Ranking antibody Fv variants against a pentapeptide repeat protein

The target is a pentapeptide repeat-containing protein from Roseobacteraceae.

Target sequence: MKFDVKAASILSFALFAFTPMALAQMGAPTNRCDAKPRAGIDWHGCDLSHQDLSGVDLQGANLQGAKLSAAKLRGANLSKSDLREAELLGADLQNVDFSGADLRGAFLTKAQLGNNNFEGTLLEGAYFNNFQVCAVGSVGACK

Starting heavy and light variable domains: VH: EVTLKESGPALVKPTQTLTLTCTFSGFSLTTYSVGVGWIRQPPGKALEWLANIWFNDDKYYNPSLKNRLTISKDTSKNQVVLTMTNMDPVDTATYYCARSTRFPIDVWGQGTMVTVSS VL: DIQMTQSPSSLSASVGDRVTITCLASEDIEDWLAWYQQKPGKAPKLLIYAADLLQSGVPSRFSGSGSGTDYTLTISSLQPEDFATYYCQQSRSRVWTFGGGTKVEIK

Folding the sequences together gives this model.
């Protein structure tokens, strides 16, 4: 189903007429960690553990240091997001798009991976199992 | 191979300041999410965490001792330094440095015994 | 800060026994828990991290279990080299705390 170009243009114009924080002012919660998921959201340092974020669009989100332990992220779009030092212990990350994301120092121990796009993903210092960390220069794959 | 080695005085007098140096090899303190910490153990007693310093220079201290502790690093020398002021005989312990991660300690130094007595 | 209550403080067991040691956290620590073994005169050694993952080189008779606030270390069949003191530690917070330790002695 193709999006209506005119509706998308009107929506894009309204969003561009407001800062990313303008939607938060129109009845969004006062705590940024309680805001609804969207591309570019600032959730750095937020505790999102155990939340169901399956299939959500978080492209370009700021998730630096976010606590996402046991979160359900199956099929989410995390492309170009900042996930540096994010805690993803036991998270469901199957079918997640990580293309262009920054995962340096992220904690992926016990995470469920599968069918993931890591193209261009920064992986230096990412942890998987047994304290093995991705080496300096890990892009797209853990070296 | 990752190693850490503690160095400093074996004996200090009450009220003196203790300075301990951790010299490590096999990793760099510029790696994301890696740190060096200090833990002590009085003879026959439990482990007590003292402080961590992380790759980005974030520092955390045991709240009961924070007035007495300072931790710093020299990444070019692979060294971390702990100072502890106003030493007392109850501070007699083995002092360990360790590689700190989020999971949390995977490598310990051999420890150094510090005795505080007049 | 997060208090860790470890029990028992000591126990006596025979070779071949099943041994269990518990840690109770004062709040949910979300599996950010490690177990250490310490033999007399030696530095501690990491056994288990993330509540239930075995560190490389640790025998499979060691296992961790639990969630939330309640965690257990199990030694399924005690061996002579397992007589040691065991500590739990939480790392959910940047302010770390250890349990009080459990000394496992030969009967």
């Amino acid at each position: 189903m193709k999006f209506d170009v005119k509706a998308a243009s009107i929506l894009s114009f309204a969003l561009f007429a407001f800062t990313p924080m303008a939607l938060a002012q129109m009845g969004a919660p006062t705590n940024r960690c309680d805001a609804k998921p969207r591309a570019g959201i600032d959730w750095h340092g937020c505790d999102l553990s155990h939340q169901d974020l399956s299939g959500v669009d978080l492209q370009g989100a700021n998730l630096q240091g976010a606590k996402l332990s046991a979160a359900k992220l199956r099929g989410a779009n995390l492309s170009k997001s900042d996930l540096r030092e994010a805690e993803l212990l036991g998270a469901d990350l199957q079918n997640v798009d990580f293309s262009g994301a920054d995962l340096r120092g992220a904690f992926l121990t016990k995470a469920q991976l599968g069918n993931n796009n890591f193209e261009g993903t920064l992986l230096e210092g990412a942890y998987f199992n047994n304290f093995q960390v991705c080496a300096v220069g890990s892009v797209g794959a853990c070296k | 191979e990752v190693t850490l080695k503690e160095s400093g005085p074996a004996l200090v007098k009450p009220t003196q300041t203790l300075t301990l140096t951790c010299t490590f090899s096999g990793f760099s303190l510029t790696t994301y999410s890696v740190g060096v910490g200090w833990i002590r153990q009085p003879p026959g007693k439990a482990l007590e965490w003292l402080a961590n310093i992380w790759f980005n220079d974030d520092k955390y201290y045991n709240p009961s001792l924070k007035n007495r502790l300072t931790i710093s690093k020299d990444t070019s020398k692979n060294q971390v330094v702990l100072t502890m002021t106003n030493m007392d005989p109850v501070d007699t312990a083995t002092y360990y440095c360790a590689r700190s991660t989020r999971f949390p300690i995977d490598v310990w130094g051999q420890g150094t015994m510090v005795t505080v007595s007049s | 800060d997060i208090q860790m209550t470890q029990s028992p403080s000591s126990l006596s067991a025979s070779v071949g026994d099943r041994v269990t040691i518990t840690c109770l956290a004062s709040e949910d620590i979300e599996d950010w828990l490690a177990w250490y073994q310490q033999k007399p005169g030696k530095a501690p050694k990491l056994l288990i991290y993330a509540a239930d993952l075995l560190q490389s080189g640790v025998p499979s008779r060691f296992s961790g279990s639990g969630s939330g606030t309640d965690y257990t270390l199990t030694i399924s069949s005690l061996q002579p080299e397992d007589f040691a003191t065991y500590y739990c530690q939480q790392s959910r917070s940047r302010v770390w705390t250890f349990g009080g330790g459990t000394k496992v002695e030969i009967k």

Every structure and every shift in binding described here is a prediction, not a measurement.

The first candidate has threonine in place of light Glu30, numbering sequentially along each chain. It is a keeper, predicted to bind far better than the start, and becomes the incumbent. The glutamate hydrogen-bonds to target Ser49 but sits near the negative charge of target Asp47. Threonine rests against target His50, while light Asp28 and Trp32 gain hydrogen bonds to target His50 and Ser69, respectively. Relief of charge repulsion probably lets this loop settle, although heavy Tyr32 loses touch with target Arg84.

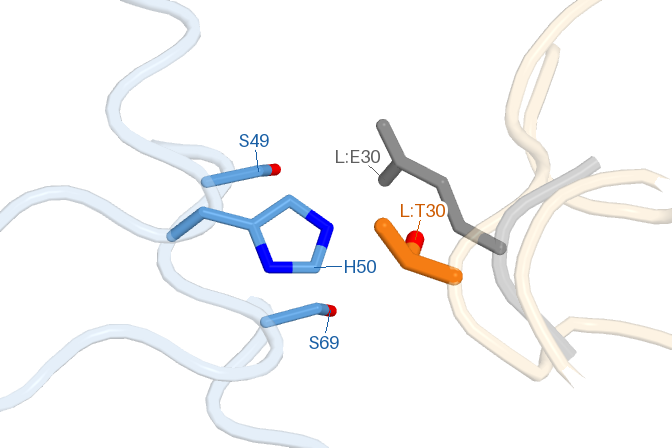
Threonine (orange) in place of light Glu30 (gray), with target Ser49, His50 and Ser69 in blue. Only one of the repeated predictions is pictured each time, with dashes for its possible hydrogen bonds; a bond that most other predictions lack is treated as absent in the text.

The binder with lysine in place of light Arg94 should bind about as avidly as the incumbent, which stays. Arginine forms a salt bridge with target Glu85, whereas lysine finds no lasting partner. That bridge apparently contributes little.

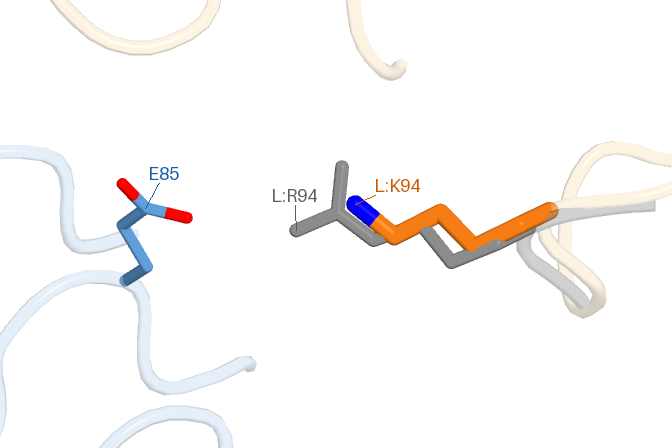
Lysine in place of light Arg94, with target Glu85.

With aspartate in place of heavy Ser33 and leucine in place of light Asp31, predicted binding is far weaker than the incumbent's. The serine hydrogen-bonds to the backbone of target Gly105, and light Asp31 pairs with target Lys110. The variant cannot be placed reliably, so its contacts are unknown. A new acid near target Glu85 may be unwelcome, but neither change is tested alone.

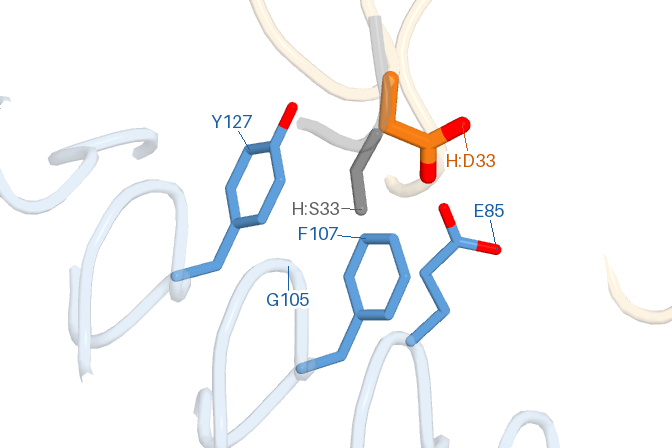
Aspartate in place of heavy Ser33, with target Glu85, Gly105, Phe107 and Tyr127.

Given asparagine in place of heavy Tyr32 and arginine in place of light Trp32, the binder is expected to be a far looser partner. In the incumbent, the tyrosine hydrogen-bonds to target Arg104 and touches Gly105 and Glu124, while the tryptophan covers target Glu87, Leu89 and Phe107. No dependable structure emerges for this candidate. Trading two broad rings for polar side chains plausibly removes too much packing.

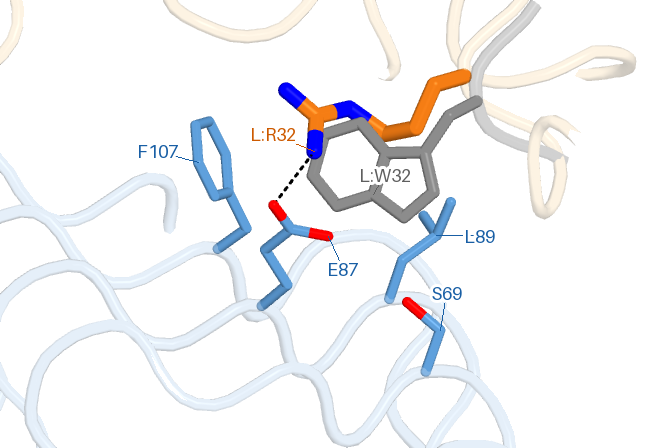
Arginine in place of light Trp32, with target Ser69, Glu87, Leu89 and Phe107.

The candidate with tyrosine in place of heavy Arg102 and isoleucine in place of heavy Phe103 is predicted to bind better, and both changes carry forward. In this third heavy loop, arginine's salt bridge to target Glu87 gives way to tyrosine's hydrogen bonds with the backbone of target Glu85 and Gly105. The new ring also lies against target Gly105, Ala106, Phe107 and Tyr127. Isoleucine retains phenylalanine's contact with target Phe107 but not those with Thr109 and Tyr127. The tyrosine's mix of packing and hydrogen bonding looks useful, though the gain belongs to the pair.

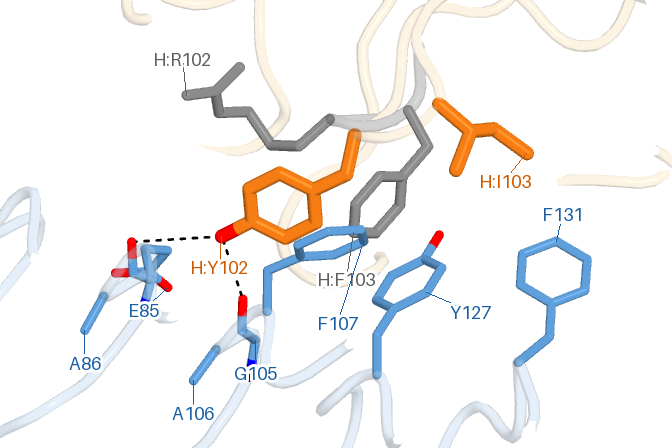
Tyrosine and isoleucine in place of heavy Arg102 and Phe103, with target Glu85, Gly105, Ala106, Phe107 and Tyr127.

The binder with serine in place of light Asp31 and valine in place of light Leu53 should bind about as avidly as the incumbent, so neither change is kept. Serine gives up the salt bridge to target Lys110 and only grazes that residue and Leu89. Valine, like leucine, meets target Lys110, and it picks up target Phe131 as light Tyr49 lets go of that ring. Either the bridge is dispensable or the valine offsets its loss.

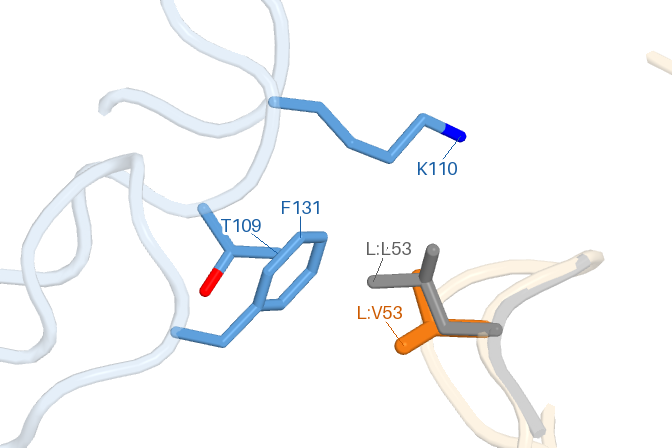
Valine in place of light Leu53, with target Thr109, Lys110 and Phe131.

Next come tryptophan in place of heavy Tyr32 and tyrosine in place of light Asp31, and computed binding is far weaker than the incumbent's. Tryptophan extends to target Arg84 and Glu85 but lacks the old hydrogen bond to Arg104. The new light tyrosine leans on target Leu89 instead of pairing with Lys110, and heavy Tyr102 loses its bond to the target Glu85 backbone. Extra bulk seems a poor exchange for these polar contacts.

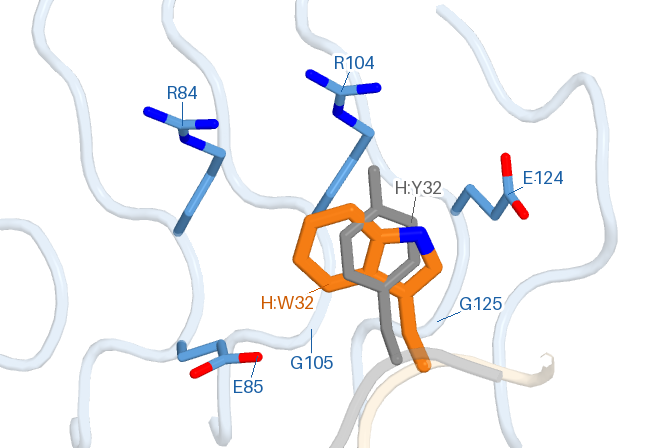
Tryptophan in place of heavy Tyr32, with target Arg84, Glu85, Arg104, Gly105 and Glu124.

If the binder takes valine in place of light Tyr49 and aspartate in place of light Ala50, the target is predicted to find it a far looser partner. The framework tyrosine touches target Phe131, while the alanine nestles against target Leu89 and bonds through its backbone to target Lys110. The variant's binding arrangement is uncertain. Forcing a charge against a leucine could be costly, as could losing the ring.

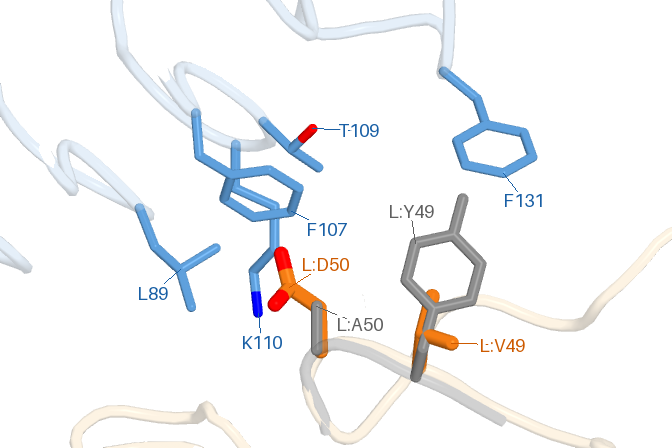
Valine and aspartate in place of light Tyr49 and Ala50, overlaid on the incumbent's pose, with target Leu89, Lys110 and Phe131.

The candidate with tryptophan in place of light Ala51 and glutamine in place of light Arg92 is dropped, being predicted to bind far worse. Alanine merely brushes target Lys110. Arginine forms a salt bridge with target Asp47 and a backbone hydrogen bond to target Lys67, despite that lysine's like charge. Without a trustworthy model of the variant, crowding by tryptophan and loss of the charge pair both remain possible causes.

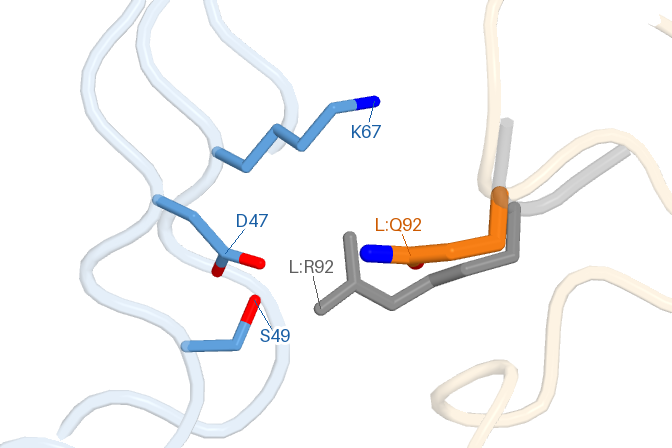
Glutamine in place of light Arg92, with target Asp47, Ser49 and Lys67.

The binder with lysine in place of light Asp52 should bind far less avidly than the incumbent. The aspartate, in the second light loop, forms a salt bridge with target Lys110. No convincing complex is found for the variant, but this change stands alone, and the likely explanation is that attraction has become repulsion.

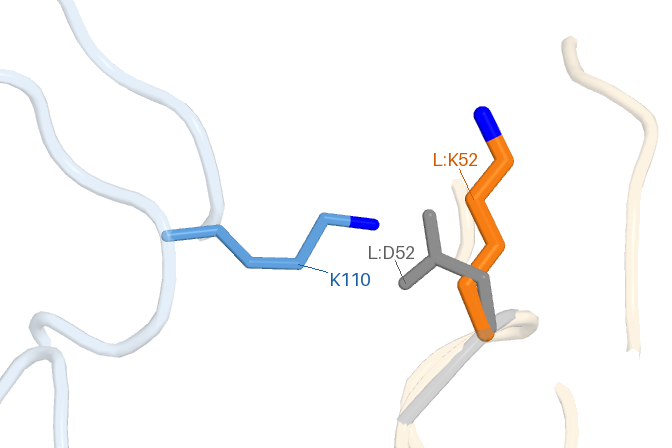
Lysine in place of light Asp52, overlaid on the incumbent's pose, with target Lys110.

With histidine in place of heavy Phe55 and isoleucine in place of light Leu53, predicted binding is stronger, and this candidate becomes the incumbent. Phenylalanine simply rests on target Glu85, whereas histidine hydrogen-bonds to it, and heavy Ser33 now does so too. Isoleucine keeps the contact with target Lys110 and takes over target Phe131 from light Tyr49. Heavy Tyr32 gains contact with target Glu85, losing its touch on Glu124 and its hydrogen bond to Arg104. Polar partners probably suit the target's carboxylate better than a phenyl ring does, but the two changes are not separated.

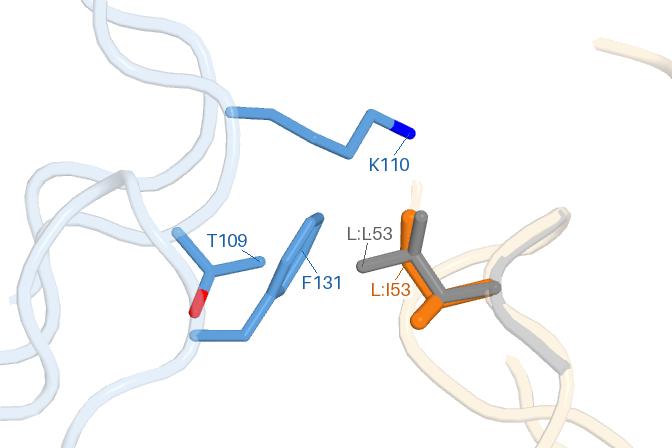
Isoleucine in place of light Leu53, with target Thr109, Lys110 and Phe131.

Given tyrosine in place of both heavy His55 and light Ala51, the binder is expected to be a far looser partner. The heavy tyrosine still hydrogen-bonds to target Glu85, and the light one, like alanine, only skims target Lys110. The losses lie nearby: target Glu85 loses its contact with heavy Tyr32 and its bond to the heavy Ser33 backbone, and light Asp31 no longer pairs with target Lys110. One or both larger rings may displace their neighbours.

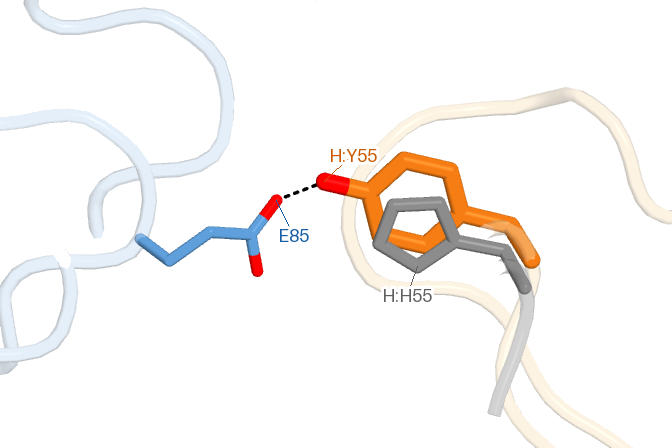
Tyrosine in place of heavy His55, with target Glu85.

The candidate with methionine in place of heavy Tyr32 and arginine in place of light Ser93 brings no clear predicted gain or loss, so the incumbent stays. Methionine covers target Glu85, Arg104 and Gly105 as tyrosine does, and adds Arg84. Serine hardly reaches target Lys67, while arginine forms a salt bridge with target Asp47. The added contacts do not explain the level result.

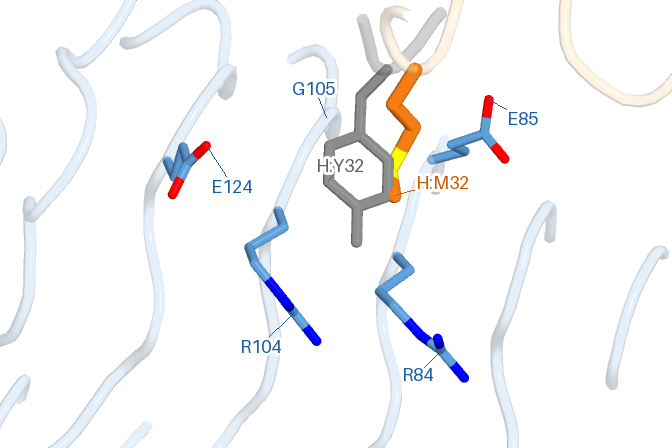
Methionine in place of heavy Tyr32, with target Arg84, Glu85, Arg104 and Gly105.

The binder with isoleucine in place of heavy Thr101 should bind far less avidly than the incumbent. Both side chains make only glancing contact with target Tyr127, and isoleucine also grazes target Val133. Heavy Ser33 loses a hydrogen bond to target Glu85, while light Tyr49 gains one to target Tyr127 and heavy Tyr32 regains target Glu124. These shifts hardly explain so large a drop; perhaps threonine helps shape its loop.

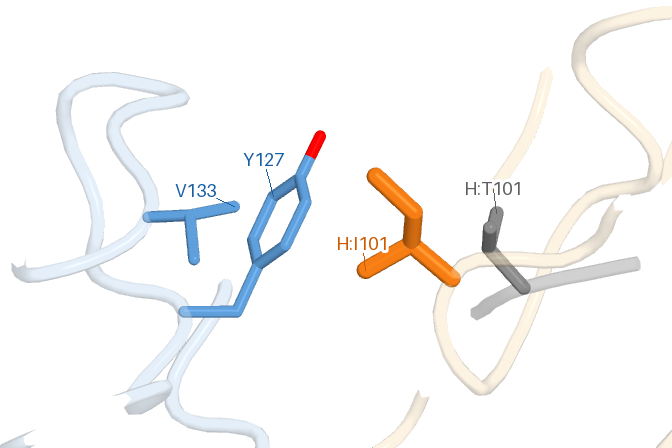
Isoleucine in place of heavy Thr101, with target Tyr127 and Val133.

The best design carries heavy His55, Tyr102 and Ile103 with light Thr30 and Ile53. It is predicted to bind far better than the start, and its interface is modelled with confidence.

Final sequence: VH: EVTLKESGPALVKPTQTLTLTCTFSGFSLTTYSVGVGWIRQPPGKALEWLANIWHNDDKYYNPSLKNRLTISKDTSKNQVVLTMTNMDPVDTATYYCARSTYIPIDVWGQGTMVTVSS VL: DIQMTQSPSSLSASVGDRVTITCLASEDITDWLAWYQQKPGKAPKLLIYAADILQSGVPSRFSGSGSGTDYTLTISSLQPEDFATYYCQQSRSRVWTFGGGTKVEIK

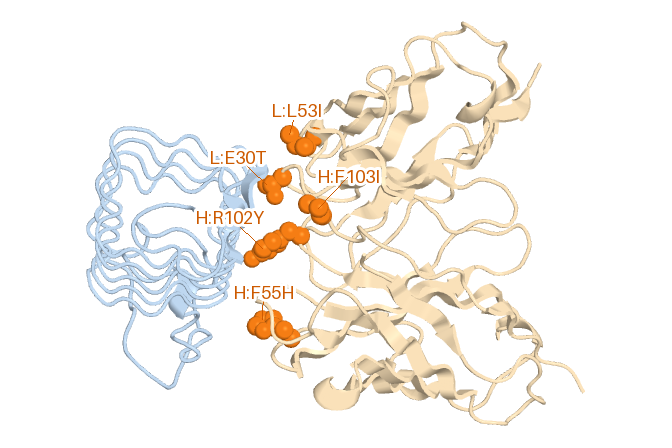
The final complex, with the target pale blue, the binder pale orange and side chains that differ from the start as orange spheres.

The predictions favor a binder that surrounds target Phe107 with aromatic and aliphatic side chains, here light Trp32 and heavy Tyr102 and Ile103. They favor hydrogen-bond donors around target Glu85 and the Gly105 backbone, supplied by heavy Ser33, His55 and Tyr102. Beside these, heavy position 32 covers target Arg104 with tyrosine, and methionine appears tolerable.

On the light chain, the predictions favor a small neutral residue at position 30 and retain Arg92 opposite target Asp47. Target Lys110 is met by Asp52, small Ala50 and Ile53, which also reaches target Phe131. Light Asp31 adds a salt bridge there that may be replaceable.

The clearest things to avoid, each shown by a single change, are glutamate at light 30, lysine at light 52 and isoleucine in place of heavy Thr101. Paired changes argue more tentatively against large rings at light 51, bulky residues at light 31, new acids at heavy 33 or light 50, and stripping away the aromatic side chains that cover the target's hydrophobic patch.